# Mutating a minibinder against a Sphingobium DUF2218 protein

Target, a DUF2218 domain-containing protein from an unclassified Sphingobium: MAESHVTIATTNSRRYQSQLCKHWGHKLNVEEHETHAIVKLPQALLTMHADDDALNVHLRADEAEGLEAMKHVVTSHLDRFAFREAPFDYLWNDA

Starting minibinder, 64 residues: MNKKKLTREEEVDEFLDDFMFELNRADGFDLYSPATKEQIELNRKIFKALKKKILSWDKFKKKQ

This is the structural model for those sequences.
Amino acid sequence: MAESHVTIATTNSRRYQSQLCKHWGHKLNVEEHETHAIVKLPQALLTMHADDDALNVHLRADEAEGLEAMKHVVTSHLDRFAFREAPFDYLWNDA
Amino acid sequence: MNKKKLTREEEVDEFLDDFMFELNRADGFDLYSPATKEQIELNRKIFKALKKKILSWDKFKKKQ
């Protein structure tokens, strides 16, 4: 079991969460709730929580290698959609 | 009651953010394709060019 989280400072947090959910919603299991979203990635469970000034991102994986791979998947998509602000400083905090 | 509304510049930003998102999705990138520096830089150039054109067009129409 491997976990990590990162808080991304942005005032566009809700837009990025919505964009990621919309993009993946046709390919993956996506659950959107009022305060958070859950995406079943191939090697990790992604949970996002958007505050007014931050996007909080959590990944939980069975193996460390899967966790690291899914970090790259998440950050590469976010950088692409958030192209005006990218790159973010992804300071992942591993558990 | 009047609430503070988006400025025209902010409206154009929102429009272009939505437009670029849909354009980038239509490009067919998949779950594992990482964004390249070149792709990000191109998106910025396109965004800036479109925004400049829209805003300058607004000013042109106001002077007619």
């Amino acid at each position: 079991m491997a976990e990590s989280h990162v808080t991304i400072a942005t005032t566009n947090s809700r837009r990025y969460q919505s964009q990621l959910c919309k993009h993946w919603g046709h390919k993956l299991n996506v659950e959107e709730h009022e305060t958070h979203a859950i995406v079943k990635l191939p090697q990790a469970l992604l949970t996002m929580h958007a505050d007014d000034d931050a996007l909080n991102v959590h990944l939980r994986a069975d193996e460390a290698e899967g966790l690291e791979a899914m970090k790259h998947v998440v950050t590469s998509h976010l950088d692409r959609f958030a192209f005006r602000e990218a790159p973010f400083d992804y300071l992942w905090n591993d558990a | 009651m009047n609430k503070k509304k988006l400025t025209r510049e902010e409206e154009v930003d929102e429009f272009l953010d939505d437009f670029m998102f849909e354009l980038n999705r239509a490009d067919g990138f998949d779950l594992y394709s990482p964004a390249t520096k070149e792709q990000i830089e191109l998106n910025r150039k396109i965004f800036k060019a479109l925004k400049k054109k829209i805003l300058s067009w607004d000013k042109f129409k106001k002077k007619q």

The site spanned two helical stretches of the target and nearby loops. The binder's first helix lay against target Arg15, Gln19, Lys22 and His23. Its connecting loop reached target Trp24, Pro42, Val73 and Arg80, and its second helix covered the target loop carrying Phe83 and Arg84. The surface thus mixed positive charges with hydrophobic patches.

All structures and effects on binding were computed, not measured, with each outcome reflecting a structure prediction model's assessment of the interface. Each step began from the working design, the best so far, and only improvements were carried forward.

## Step 1: R25A

Binder Arg25, in the first helix, lay against target Lys22 and His23 and hydrogen-bonded to the Lys22 backbone. With alanine there, the design was a comparable predicted binder. Ala25 only grazed target His23 and Phe81, suggesting that the arginine's contacts had brought little net benefit.

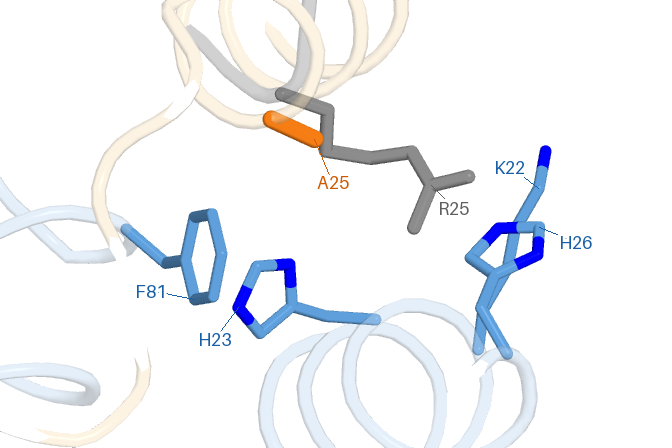
R25A near target Lys22, His23 and Phe81, with the old side chain gray, the new one orange and target residues blue. Each close-up shows one of several predicted models, with close polar atoms joined by dashes; the discussion ignores those that don't recur across predictions.

## Step 2: F29Y

In the binder's loop, Phe29 touched target His23, His77, Arg80 and Phe81. Tyrosine left predicted binding about the same. Of those partners it kept only Arg80, while the backbone of binder Ser33 gained a hydrogen bond to that arginine, perhaps offsetting the lost packing.

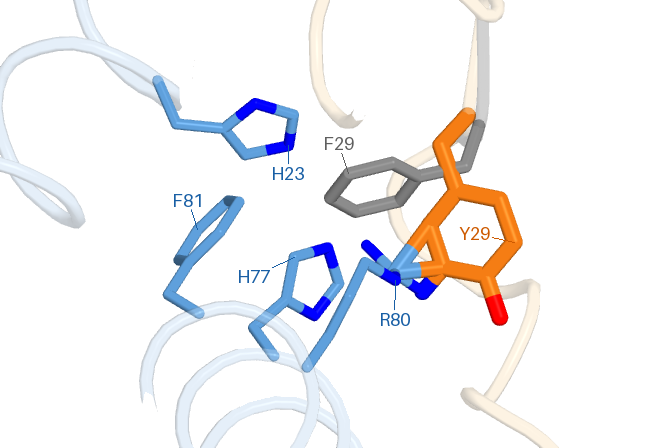
F29Y beside target His23, His77, Arg80 and Phe81.

## Step 3: D17E

Binder Asp17, in the first helix, formed salt bridges with target Arg15 and Arg84. Lengthening it to glutamate gave neither a better nor a poorer predicted binder. Glu17 still rested on Arg15 but bridged only to Arg84, so extra reach with the same charge apparently offered nothing.

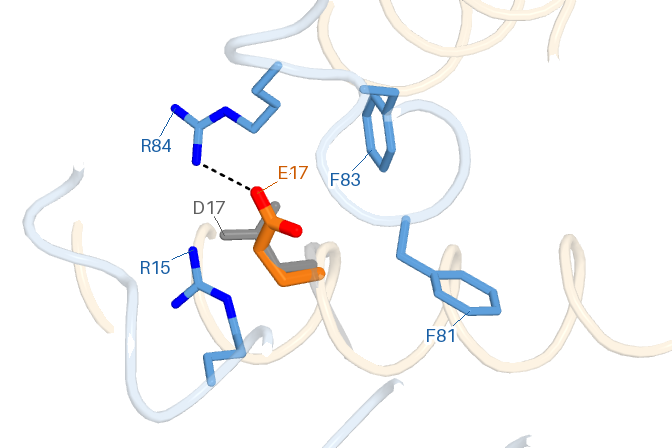
D17E with target Arg15, Phe81, Phe83 and Arg84.

## Step 4: D17Y

The same binder aspartate, paired with target Arg15 and Arg84, next became tyrosine. This was a better predicted binder and became the working design.

Tyr17 packed against target Arg15, Tyr16, Ala82, Phe83 and Arg84, hydrogen-bonding to Tyr16 and the Arg84 backbone. Binder Glu14 and Asp18 took up salt bridges with target Arg15. The ring probably filled space that neither acid could, while its neighbours maintained the charge pairing.

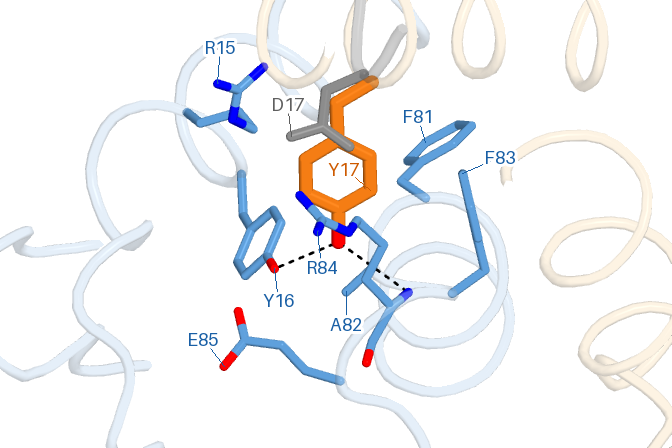
D17Y among target Arg15, Tyr16, Ala82, Phe83 and Arg84.

## Step 5: E14Y and F47Y

Tyrosines replaced binder Glu14, the first-helix partner of target Arg15, and binder Phe47, which lay against target Phe83 and Arg84 from the second helix. The pair made a poorer predicted binder. The complex could not be modelled reliably, leaving it unclear whether the lost charge, the added hydroxyl at 47 or both were responsible.

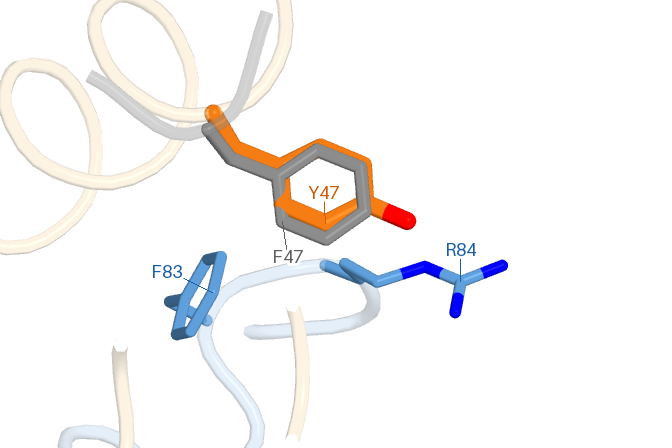
The site of F47Y, with target Phe83 and Arg84.

## Step 6: R25E

In the working design, binder Arg25 rested on target His23. Reversing its charge produced a poorer predicted binder. Glu25 kept that contact and added a hydrogen bond to His23, but binder Tyr17 lost its bond to the target Arg84 backbone, binder Asp18 its bridge to target Arg15, and binder Ala35 its contact with target Ser76. These distant losses may have outweighed the local gain.

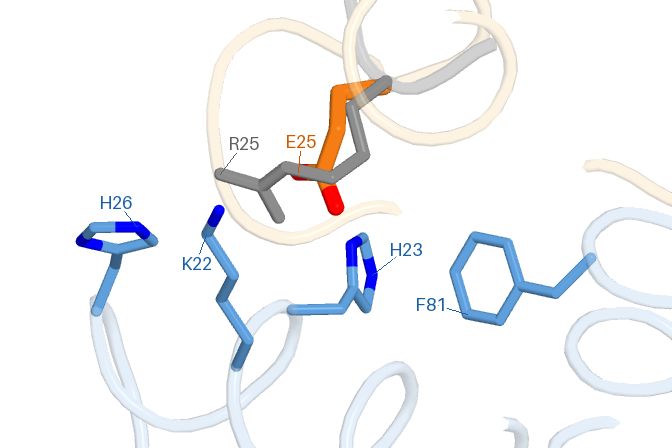
R25E near target Lys22, His23, His26 and Phe81.

## Step 7: F29E

Glutamate replaced the binder's Phe29 ring, which touched target His23, His77, Arg80 and Phe81. The variant was a similar predicted binder and was not kept. Glu29 instead formed a salt bridge with target Lys27, possibly trading aromatic packing for a charge pair of similar worth.

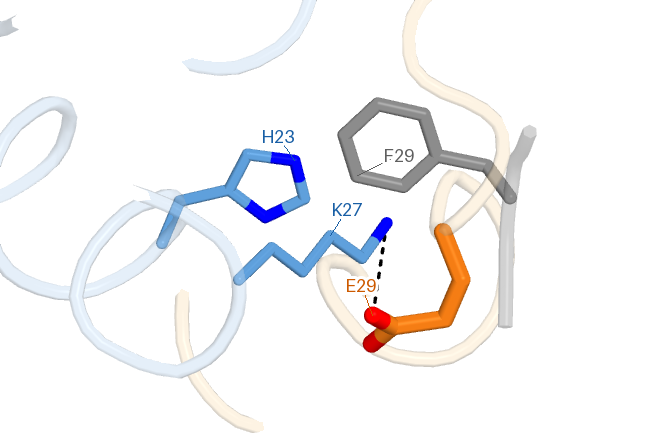
F29E with target His23 and Lys27, the old binder superimposed on the new pose.

## Step 8: Q39R

Binder Gln39, in the second helix, now only brushed target Arg80. Arginine made no clear difference to predicted binding. It put a positive charge near Arg80, but binder Asp27 gained a salt bridge to that residue and the binder Asp30 backbone bonded to target His77. Repulsion and attraction may have cancelled.

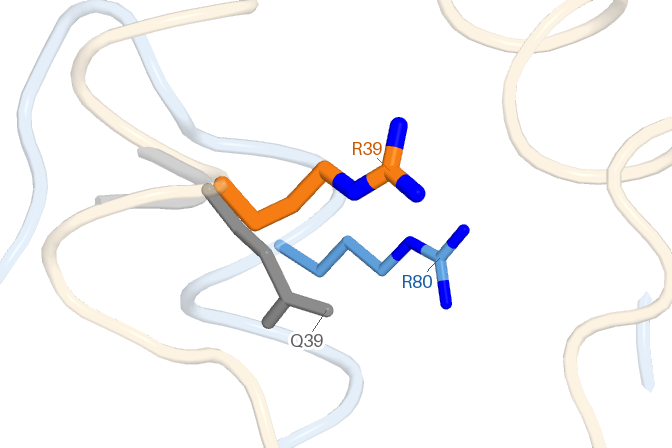
Q39R next to target Arg80.

## Step 9: R25E and L31F

This step changed binder Arg25, against target His23, and the binder loop's Leu31, against target Pro42. Together the mutations gave a better predicted binder, and both were carried forward.

Phe31 nestled among target Trp24, Leu41, Pro42, Met70 and Val73, while Glu25 again hydrogen-bonded to target His23. Binder Asn24 and Asp27 gained polar contacts with target Arg80, though binder Tyr17 left target Tyr16 and Ala82. Since R25E alone had hurt the same working design, L31F likely drove the gain, its larger ring filling a hydrophobic pocket more completely.

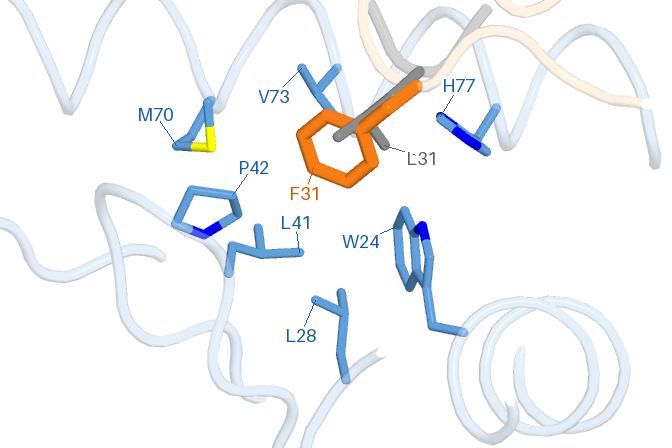
L31F among target Trp24, Leu41, Pro42, Met70 and Val73.

## Step 10: E14M and E25K

Binder Glu14, bridged to target Arg15, became methionine, and binder Glu25, bonded to target His23, became lysine. The result was a far poorer predicted binder with no dependable placement on the target. Removing acids and adding a positive charge plausibly clashed with this basic surface, but the individual effects could not be separated.

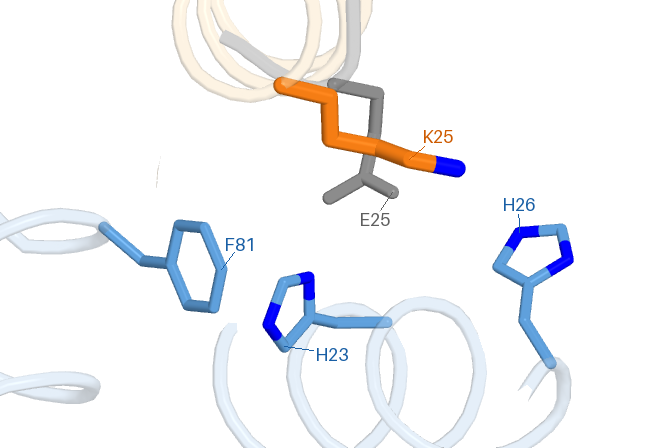
The site of E25K, with target His23, His26 and Phe81.

## Step 11: D13Q and M20A

In the binder's first helix, Asp13 formed a salt bridge with target Arg84, and Met20 leaned on target Phe83. Substituting glutamine and alanine, respectively, made a much poorer predicted binder. Its binding geometry was uncertain. Losing the charge, the hydrophobic bulk or both may have loosened the hold on this target loop.

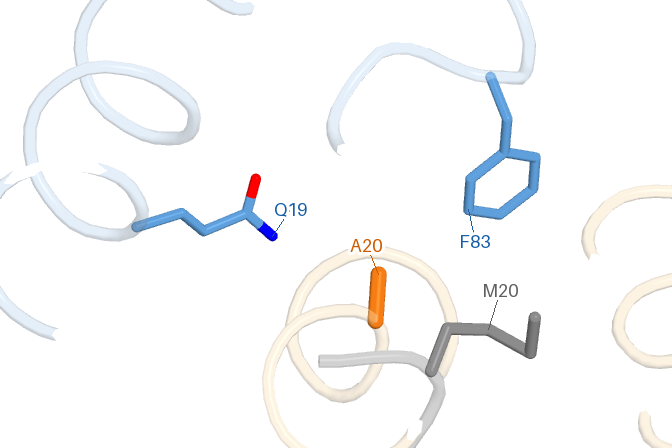
The site of M20A, with target Gln19 and Phe83.

## Step 12: F21T

Binder Phe21 projected from the first helix among target Gln19, Lys22, His23 and Phe81. With threonine, the design was a far poorer predicted binder. No trustworthy arrangement emerged, but a small polar side chain probably could not fill the ring's space, and threonine is also less suited to helices.

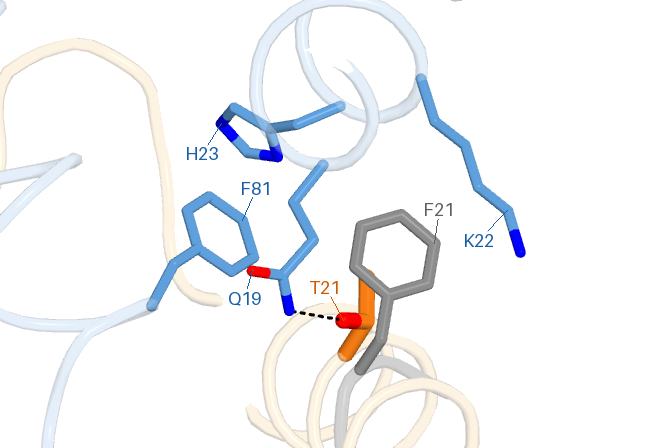
The site of F21T, with target Gln19, Lys22, His23 and Phe81.

## Step 13: Q39M

Binder Gln39, still in glancing contact with target Arg80, became methionine. A better predicted binder resulted, and it took over as the working design. Met39 also hardly reached Arg80, so the contacts did not explain the gain.

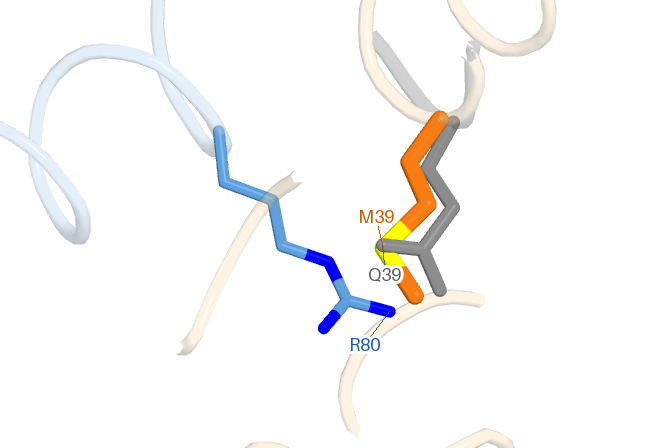
Q39M next to target Arg80.

## Step 14: I40L

From the second helix, binder Ile40 touched target Asp79 and Phe83. Its isomer leucine yielded a poorer predicted binder. Leu40 kept both partners and added target Arg80, so lost contacts were not the explanation. Isoleucine's branching may simply have fitted better.

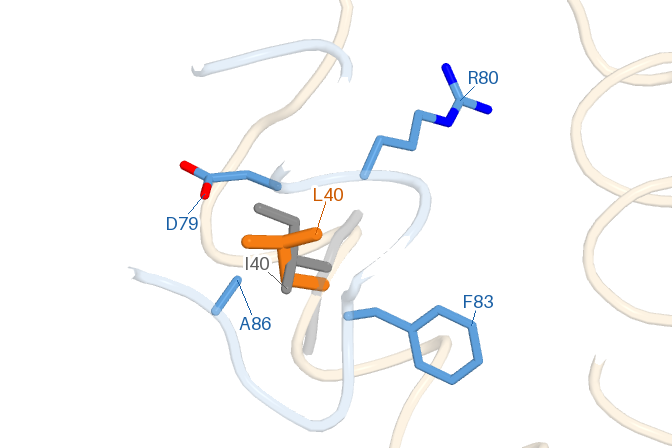
I40L with target Asp79, Arg80, Phe83 and Ala86.

## Step 15: E25S

Binder Glu25 lay against target His23 and hydrogen-bonded to it. Shortening it to serine gave a better predicted binder, the new working design.

Ser25 preserved both interactions. Binder Tyr17 regained target Tyr16 and Ala82, including the Tyr16 hydrogen bond, while binder Asn24 and Asp27 released target Arg80. Serine may have supplied a hydrogen bond unavailable to alanine without the disturbance around binder Tyr17 that had accompanied glutamate.

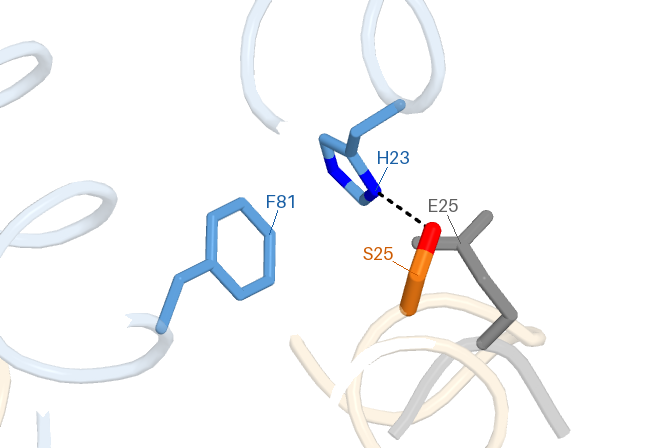
E25S beside target His23 and Phe81.

## Step 16: Y17D and F29Y

Binder Tyr17, set between target Arg15, Tyr16 and the Ala82 to Arg84 loop, reverted to aspartate. Binder Phe29, against target His77, Arg80 and Phe81, became tyrosine. This was a much poorer predicted binder.

Asp17 recovered its bridges to target Arg15 and Arg84, but binder Asp13, Glu14 and Asp18 lost theirs. Tyr29 hydrogen-bonded to target Arg80 and left Phe81. Steps 2 and 4 pointed to the missing ring at 17 as the likelier cause, although both had used the starting design.

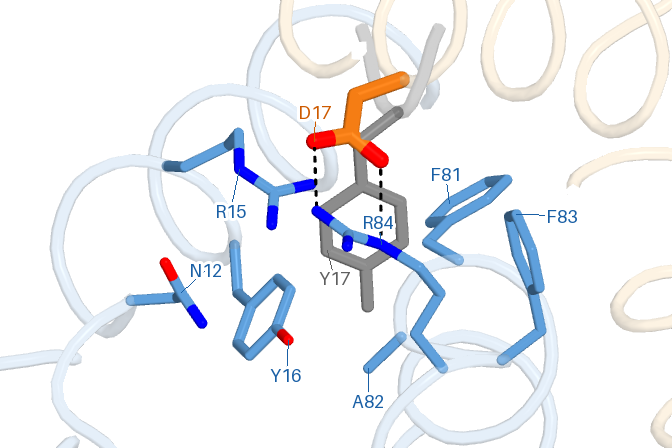
Y17D among target Arg15, Tyr16, Ala82, Phe83 and Arg84.

## Step 17: F47Y

Binder Phe47, against target Phe83 and Arg84, was now mutated alone. Adding the hydroxyl made a far poorer predicted binder. Tyr47 kept its packing and hydrogen-bonded to Arg84, but binder Tyr17 lost its bond to that residue's backbone, and binder Phe29 left target His77 and Phe81. Accommodating the hydroxyl seemingly unsettled the wider interface, which might also have happened in step 5.

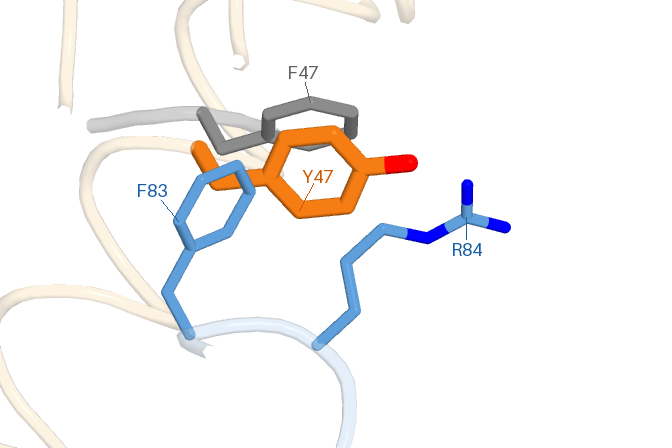
F47Y beside target Phe83 and Arg84.

## Step 18: Y32F

Tyr32, in the binder's loop, rested on target Val73. Without its hydroxyl, the design was a much poorer predicted binder. Phe32 still touched Val73, but binder Phe31 exchanged target Met70 and His77 for Leu28, and the binder Ser33 backbone lost its bond to target Ser76. The hydroxyl had no evident bonding partner on the target, so it may have helped position the loop.

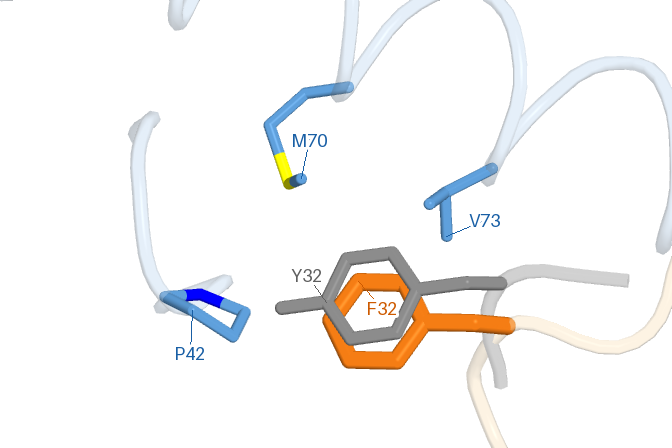
Y32F near target Pro42, Met70 and Val73.

## Step 19: I40T

Binder Ile40 by now lay against target Phe83 and Ala86. Threonine there gave a poorer predicted binder. Thr40 retained only Phe83, while binder Phe31 lost target Met70 and His77 and binder Ser33 lost its bond to target Ser76. Together with the leucine result, this suggested that both shape and hydrophobic bulk mattered.

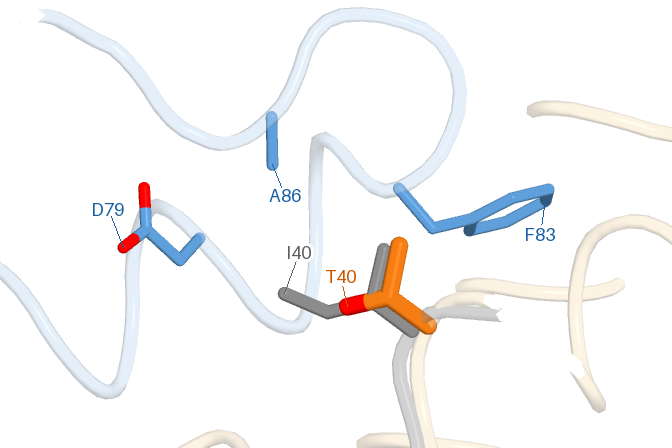
I40T with target Asp79, Phe83 and Ala86.

## The final design

The best design came from step 15. It carried D17Y, R25S, L31F and Q39M and was a far better predicted binder than the start, with a confidently modelled interface.

Final sequence: MNKKKLTREEEVDEFLYDFMFELNSADGFDFYSPATKEMIELNRKIFKALKKKILSWDKFKKKQ

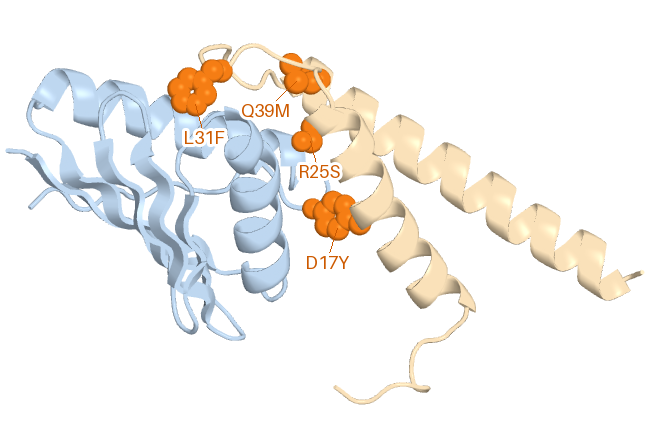
The whole final complex, with the target pale blue, the binder pale orange and side chains that differ from the start as orange spheres.

## What this target wants from a binder

The predictions favored aromatic anchors across the binder: tyrosine at 17 between target Tyr16 and Arg84, and phenylalanines at 21 against target His23 and Phe81, at 31 in the pocket by target Trp24 and Met70, and at 47 on target Phe83 and Arg84. They also preferred tyrosine at binder position 32 and isoleucine at 40.

Around these anchors, the favored design paired binder Asp13, Glu14 and Asp18 with target arginines and placed binder Met20 on target Phe83, though none was mutated alone. Small, neutral serine suited binder position 25, methionine helped at 39 for unclear reasons, and position 29 tolerated tyrosine or glutamate in early designs.

The predictions argued against shrinking the anchors, making the first helix more positive, or assuming that near-identical side chains were interchangeable at 32, 40 and 47. They also cautioned against adding a hydrogen bond without checking what it cost elsewhere in the interface.